# Tuning a nanobody against an SMI1/KNR4 family protein

The surface covered by this nanobody combined acidic side chains with aromatic and aliphatic patches, spread across helix, strand and loop. It belonged to an SMI1/KNR4 family (SUKH-1) protein from Eubacteriales. All structures and binding effects described here were inferred by computation, not observed in experiments.

Target sequence: MWAKFDFNDPYEGEIIESINNIPIPVEYIDFMKKHNGGEGDTGKSWLLLYPFEELVEINEDYQEYLKDGFIIGSNGGGELFGINGDGKYFIVPDIVEEEYLTVIGNSIENLPEDINRYWSNQ

Starting nanobody: EVQLAESGGGLVEPGGSLRLSCAASGRLNSAYRAGWGRQAPGKQRELVATITSYRRTDYVDSVKGRFTISRDNAKNTVYLQMNSLKPEDTAVYYCNAYRFGPNGERYDSWGQGTQVTVSS

Residues are numbered sequentially along each chain, not by an antibody scheme, and belong to the nanobody unless marked as the target's.

At the start, the first binding loop, CDR1, lay against target Y50, E54, E57 and I58. CDR2 covered the region around target E39, W46 and L48, while CDR3 reached target D61, Y62, Y65 and V96. Each variant was made from the best design so far and compared with it.

## 1. S53N, Y54N, F100R and G101R

Y54 rested on target G38, E39 and L48 and hydrogen-bonded to the backbone of target L49. S53 only grazed target L48, as F100 and G101 did target Y62.

The variant was predicted to bind better, and all four replacements were kept. N54 hydrogen-bonded to the backbone of target G38, R101 formed a salt bridge with target D61, and the unchanged R55 gained one with target D6. N53 and R100 made only light contact. Added positive charge plausibly suited the acidic surface, though no single replacement could be credited.

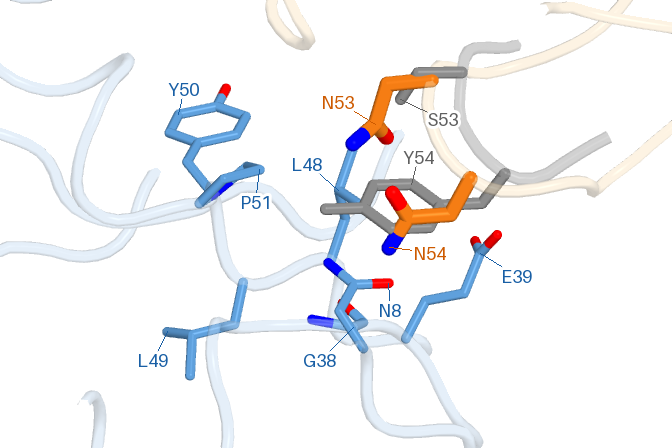
Y54N and S53N near target G38, E39 and L48, with old side chains gray, new ones orange and target residues blue. These views use one predicted model apiece and draw its polar contacts as dashes; the discussion ignores those that don't recur across predictions.

## 2. N29F, A31N, N53G and N54A

N29 lay against target E54 and I58 and hydrogen-bonded to target E57, while N54 bonded to target G38. A31 and N53 were at the margins of contact.

Predicted binding was far worse, and the nanobody could not be placed reliably. Neither phenylalanine nor alanine can make side-chain hydrogen bonds, which may have mattered at positions 29 and 54.

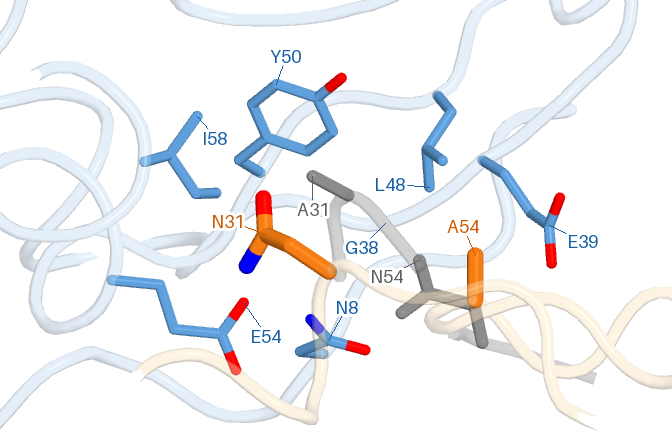
A31N and N54A laid onto the earlier pose, near target G38, E39, Y50 and I58.

## 3. T52I, R55K and R56M

T52 brushed target E39, R55 bonded to target D6, N8 and E39, and R56 leaned on target W46.

This combination was predicted to bind far worse and gave no dependable complex. Losing arginine's branched hydrogen-bonding group was one possible cause, but there were no new contacts to check that against.

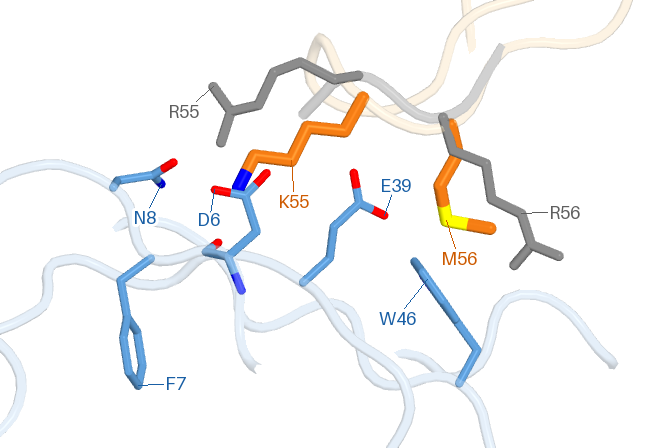
R55K and R56M laid onto the earlier pose, near target D6, N8, E39 and W46.

## 4. A31N and N53G

A31 scarcely reached target Y50 and I58, and N53 only skimmed target L48 and P51.

The pair was predicted to bind far better and was carried forward. N31 settled against target Y50 and I58, apparently filling space that alanine had left. G53 made little contact, so any benefit may have come from freeing the loop's backbone. Variant 2 had also contained this pair, which pointed to N29F, N54A or both as its problem.

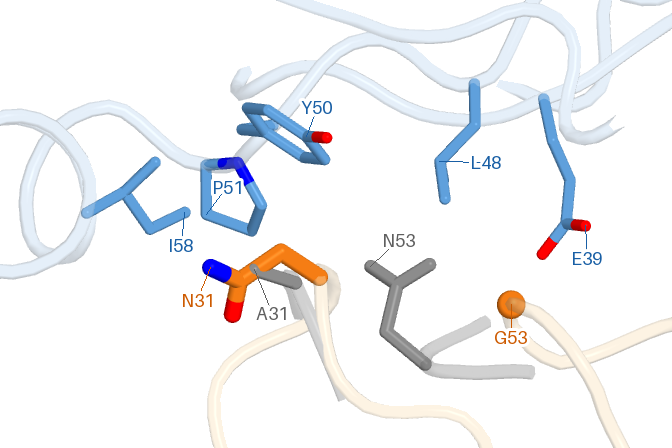
A31N and N53G beside target L48, Y50, P51 and I58.

## 5. R27W, R55Q, N103S and G104V

In the new best design so far, R27 hydrogen-bonded to the backbone of target E53, and R55 lay along target E39 and W46. N103 rested on target Y65, and G104 grazed target I95.

The variant was predicted to bind far worse, with no clear placement. Removing two positive charges may have weakened attraction to the target, and valine may have restricted CDR3.

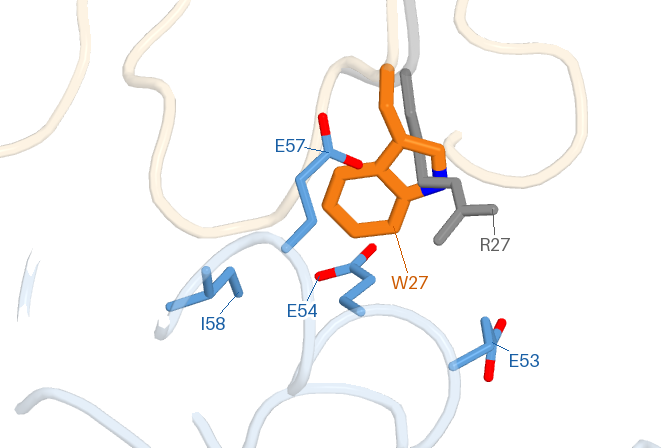
R27W laid onto the earlier pose, near target E53, E54 and E57.

## 6. R55K and R56M

Both arginines contacted target W46. R55 also bonded through its backbone to target E39, and R56 bonded to the backbone of target N75.

Modelled binding became far worse. K55 held no steady contact, and M56 stayed on target W46 without the hydrogen bond. N54 also lost its backbone bond to target E39, and N31 came off target Y50, suggesting a disturbance that spread beyond the replaced residues.

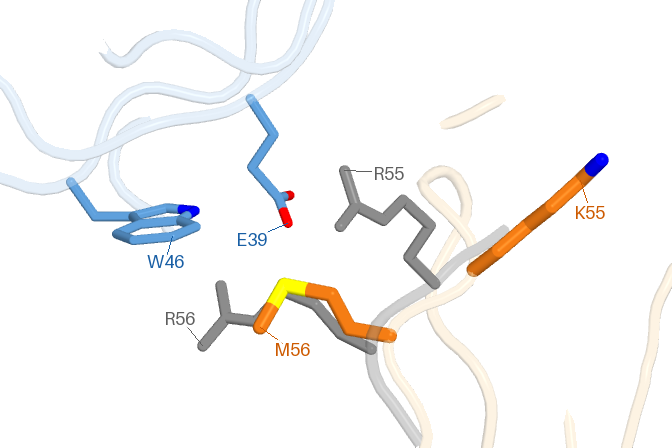
R55K and R56M near target E39 and W46, with the old nanobody laid onto the new pose.

## 7. S30F, G53R, N54G and R55N

S30 sat against target Y50 and bonded to target E54 through both backbone and side chain. N54 and R55 made backbone bonds to target E39, which G53 merely brushed.

No trustworthy complex emerged, and the variant was predicted to bind far worse. Bulky groups at two small positions could have crowded the interface, and phenylalanine lacked serine's hydroxyl.

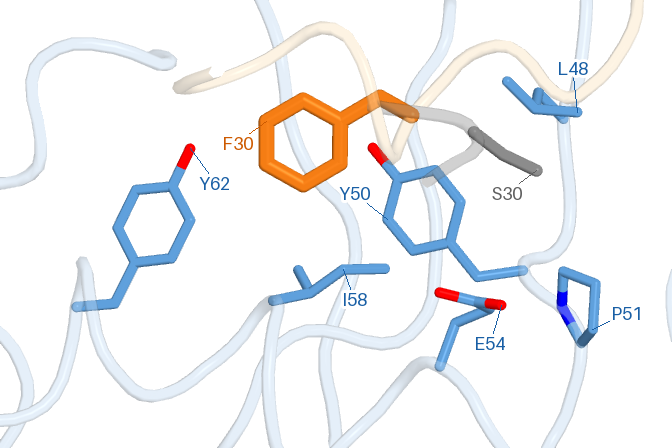
S30F beside target Y50, P51 and E54.

## 8. S30Y, N54R, R99K and P102R

S30 and N54 bonded to target E54 and E39 respectively, and R99 formed a salt bridge with target D61. P102 nestled among target D61, Y62, Y65 and V96, sharing a backbone hydrogen bond with the last.

The prediction was far worse binding, with an uncertain orientation. Extra positive charge was evidently not enough, perhaps because large side chains did not fit where serine and proline had.

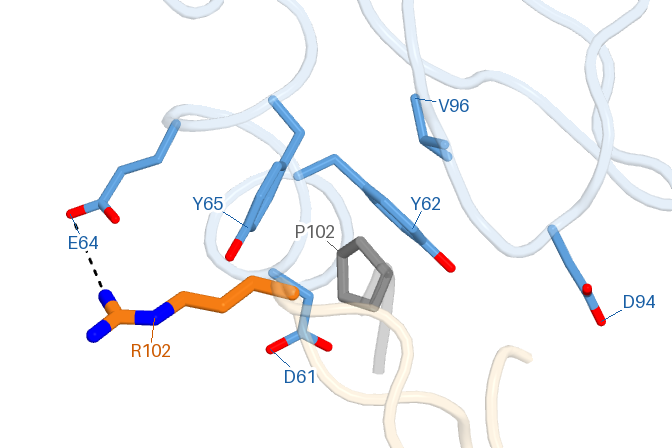
P102R among target D61, Y62, Y65 and V96.

## 9. S30R and N103I

S30 contacted target Y50 and E54, while N103 lay against target Y65.

These replacements were predicted to make binding far worse and left the complex unresolved. Arginine can pair with glutamate, but it may have been too long for serine's close approach to target E54. A cost from N103I could not be excluded.

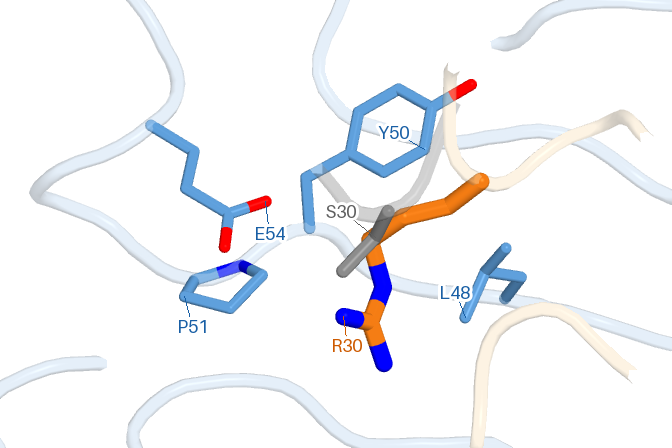
S30R beside target L48, Y50 and E54.

## 10. R100L and G104Y

R100 lightly touched target Y62 and I95, and G104 just reached the latter.

The variant was expected to bind far worse and had no reliable position on the target. Such faint contacts did not explain so large a loss, although a missing charge or an altered loop shape might have.

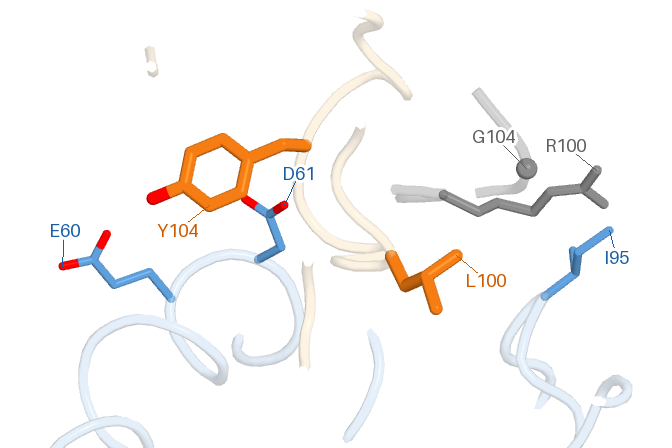
R100L and G104Y laid onto the earlier pose, near target E60, D61 and I95.

## 11. N54A, R55K, R56I and R99M

N54 and R55 bonded to target E39, R56 contacted target W46 and N75, and R99 paired with target D61.

Binding was predicted to be far worse, and no arrangement was convincing. Neutral methionine could not keep the salt bridge, a likely cost that was inseparable from the three CDR2 changes.

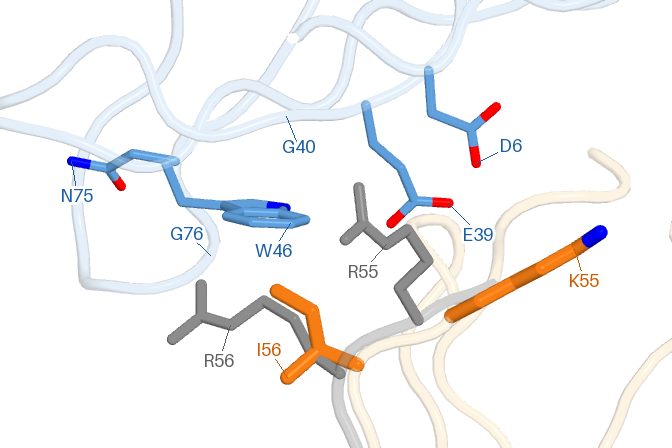
R55K and R56I laid onto the earlier pose, near target E39, W46 and N75.

## 12. N29R, R55K and R56M

N29 touched target E54 and I58 and bonded to target E57. R55 and R56 covered target W46 and bonded to target E39 and N75 respectively.

The resulting nanobody was predicted to bind far worse. R29 made a salt bridge with target E57 but gave up the other two contacts. K55 hardly reached target E39, and M56 moved to target G76. The new charge pair did not rescue the replacements shared with variant 6.

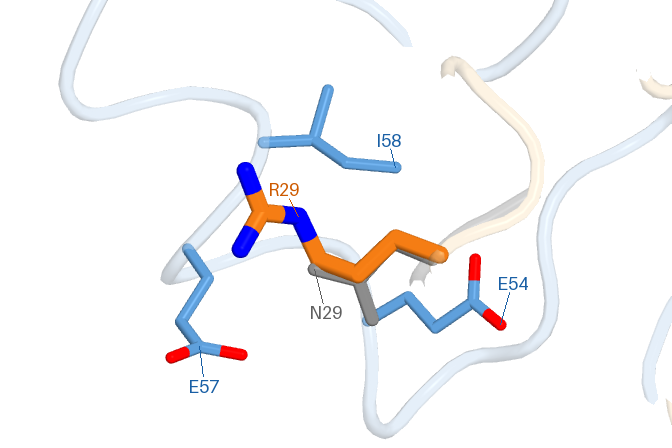
N29R beside target E54, E57 and I58.

## 13. R101A, P102D, N103Y and G104A

P102 sat among target D61, Y62, Y65 and V96, and N103 also met target Y65. R101 by now only grazed target D61 and D94, as G104 did target I95.

Rewriting this stretch gave far worse predicted binding and no credible complex. Aspartate may have been repelled by target D61, and the loop may have missed proline's rigidity.

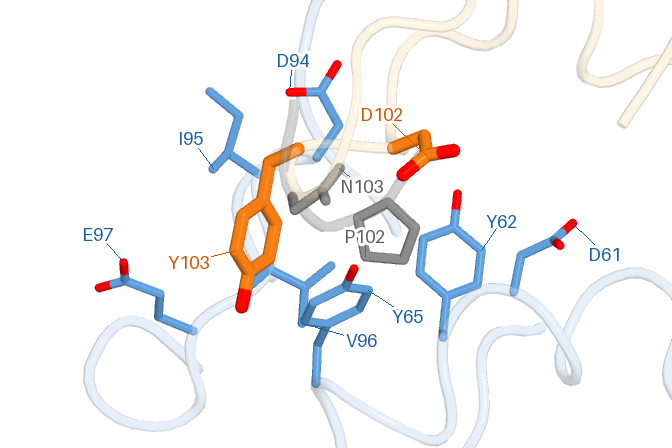
P102D and N103Y near target D61, Y62, Y65 and V96.

## 14. N29F, N31A, N54P and Y98R

N29 bonded to target E57, N31 lay on target Y50 and I58, and the backbone of N54 bonded to target E39. Y98 had no lasting contact.

This variant was predicted to bind far worse, and its placement was doubtful. It undid part of variant 4 and introduced proline, whose backbone cannot donate a hydrogen bond. Either could have hurt, as could the other two replacements.

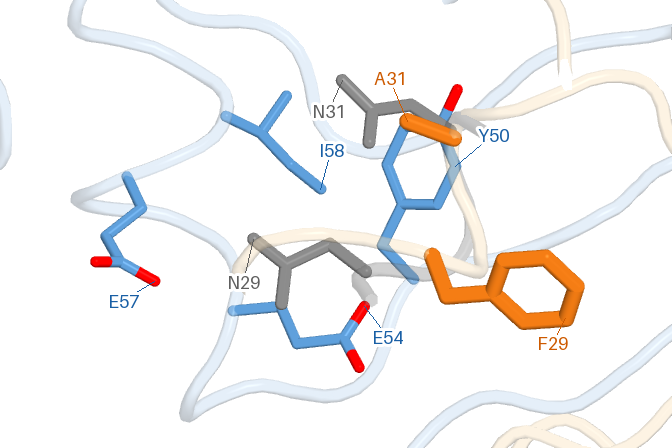
N29F and N31A near target Y50, E54, E57 and I58.

## 15. T52I, R55K and R56M

T52 brushed target E39. R55 and R56 lay on target W46, with bonds to target E39 and N75 respectively.

The variant was predicted to bind better and became the best design so far. I52 pressed against target G76, and M56 spanned target W46 and G76. K55 kept the contacts with target E39 and W46 and added a salt bridge with target D6.

Only T52I separated this design from variant 6, so isoleucine made the difference here, possibly by seating CDR2 through nonpolar contact. The same three replacements had fared badly in variant 3, which suggested that they also depended on N31, G53 or both.

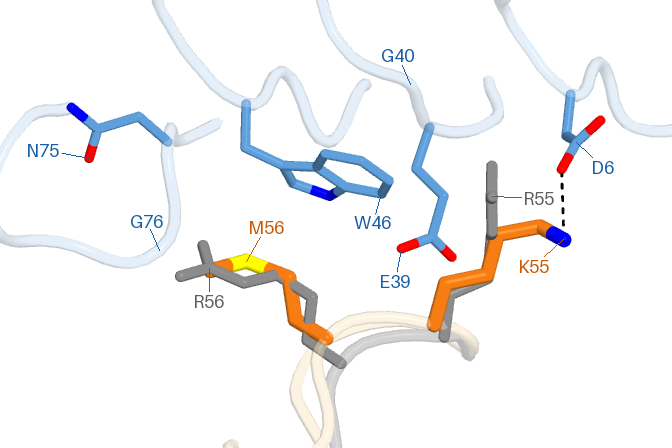
R55K and R56M beside target D6, E39, W46 and G76.

## 16. I52M, R100Q and P102R

I52 rested on target G76, R100 now lay on target I95, and P102 contacted target D61, Y62, Y65 and V96.

Computed binding was far worse. M52 and Q100 made only glancing contacts. R102 formed a salt bridge with target E97 and still reached target Y65 and V96, but left target D61 and Y62. N31 and N103 also lost their contacts with target tyrosines, so the new polar bonds apparently failed to repay the lost packing.

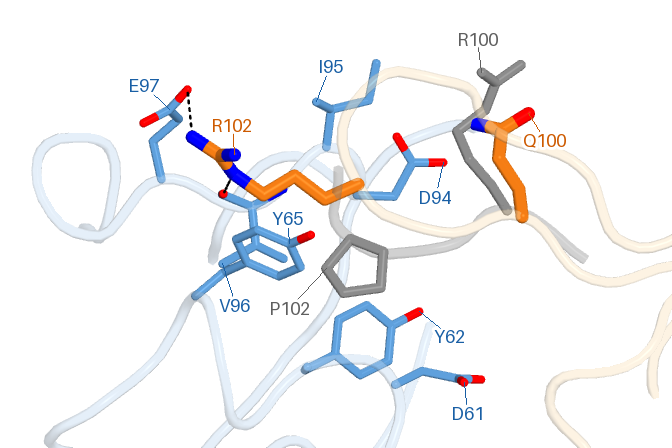
P102R and R100Q near target Y65, I95, V96 and E97.

## 17. G53A and P102A

G53 skimmed target E39 and L48, while P102 occupied its site beside target Y62 and Y65.

With two alanines, the nanobody was predicted to bind far worse. Yet A53 gained contact with target L48, and A102 kept most of proline's partners, although it no longer packed against target V96 and R27 lost its bond to target E53. The contacts explained the size of the drop poorly. The distinctive backbone preferences of glycine or proline may have mattered more.

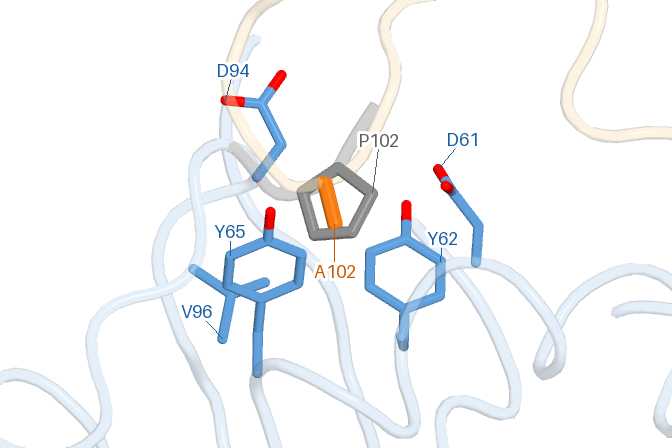
P102A among target D61, Y62, Y65 and V96.

## 18. N31A and M56R

N31 lay against target Y50 and I58, and M56 against target W46 and G76.

Restoring the two starting residues was predicted to make binding worse, so neither replacement was kept. A31 retained only target I58, and R56 only target W46. Reduced packing at either position, or both, was a plausible cause.

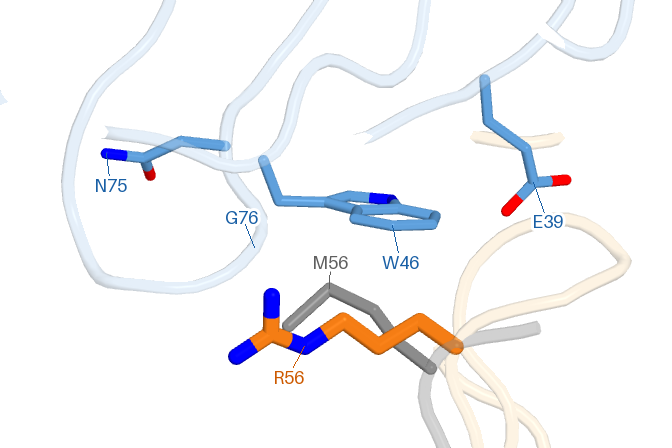
M56R beside target W46, N75 and G76.

## The final design and what the predictions favored

Variant 15 was the best overall and was predicted to bind far better than the start, in a confidently modelled complex. It carried A31N, T52I, S53G, Y54N, R55K, R56M, F100R and G101R.

Final nanobody: EVQLAESGGGLVEPGGSLRLSCAASGRLNSNYRAGWGRQAPGKQRELVATIIGNKMTDYVDSVKGRFTISRDNAKNTVYLQMNSLKPEDTAVYYCNAYRRRPNGERYDSWGQGTQVTVSS

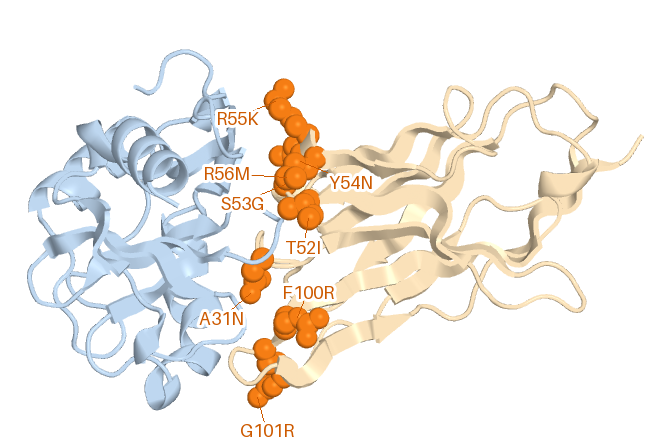
The final complex, with the target pale blue, the nanobody pale orange and side chains that differ from the start as orange spheres.

In CDR1, the predictions favored compact polar residues: N29 bonding to target E57, S30 to target E54, and N31 resting on target Y50 and I58. In CDR2, they favored glycine at 53, backbone bonds from N54 and K55 to target E39, and nonpolar I52 and M56 over the patch formed by target W46 and G76. In CDR3, they favored P102 against target Y62, Y65 and V96. Positive side chains met the target's acids around these contacts, with R27 at target E57, K55 at target D6, and R99 and R101 at target D61.

The predictions disfavored variants that enlarged positions 29 or 30, replaced G53, P102 or G104, or introduced K55 and M56 without I52. Because replacements came in groups, these were preferences for combinations: charge seemed to suit this target only where close packing and loop shape were preserved.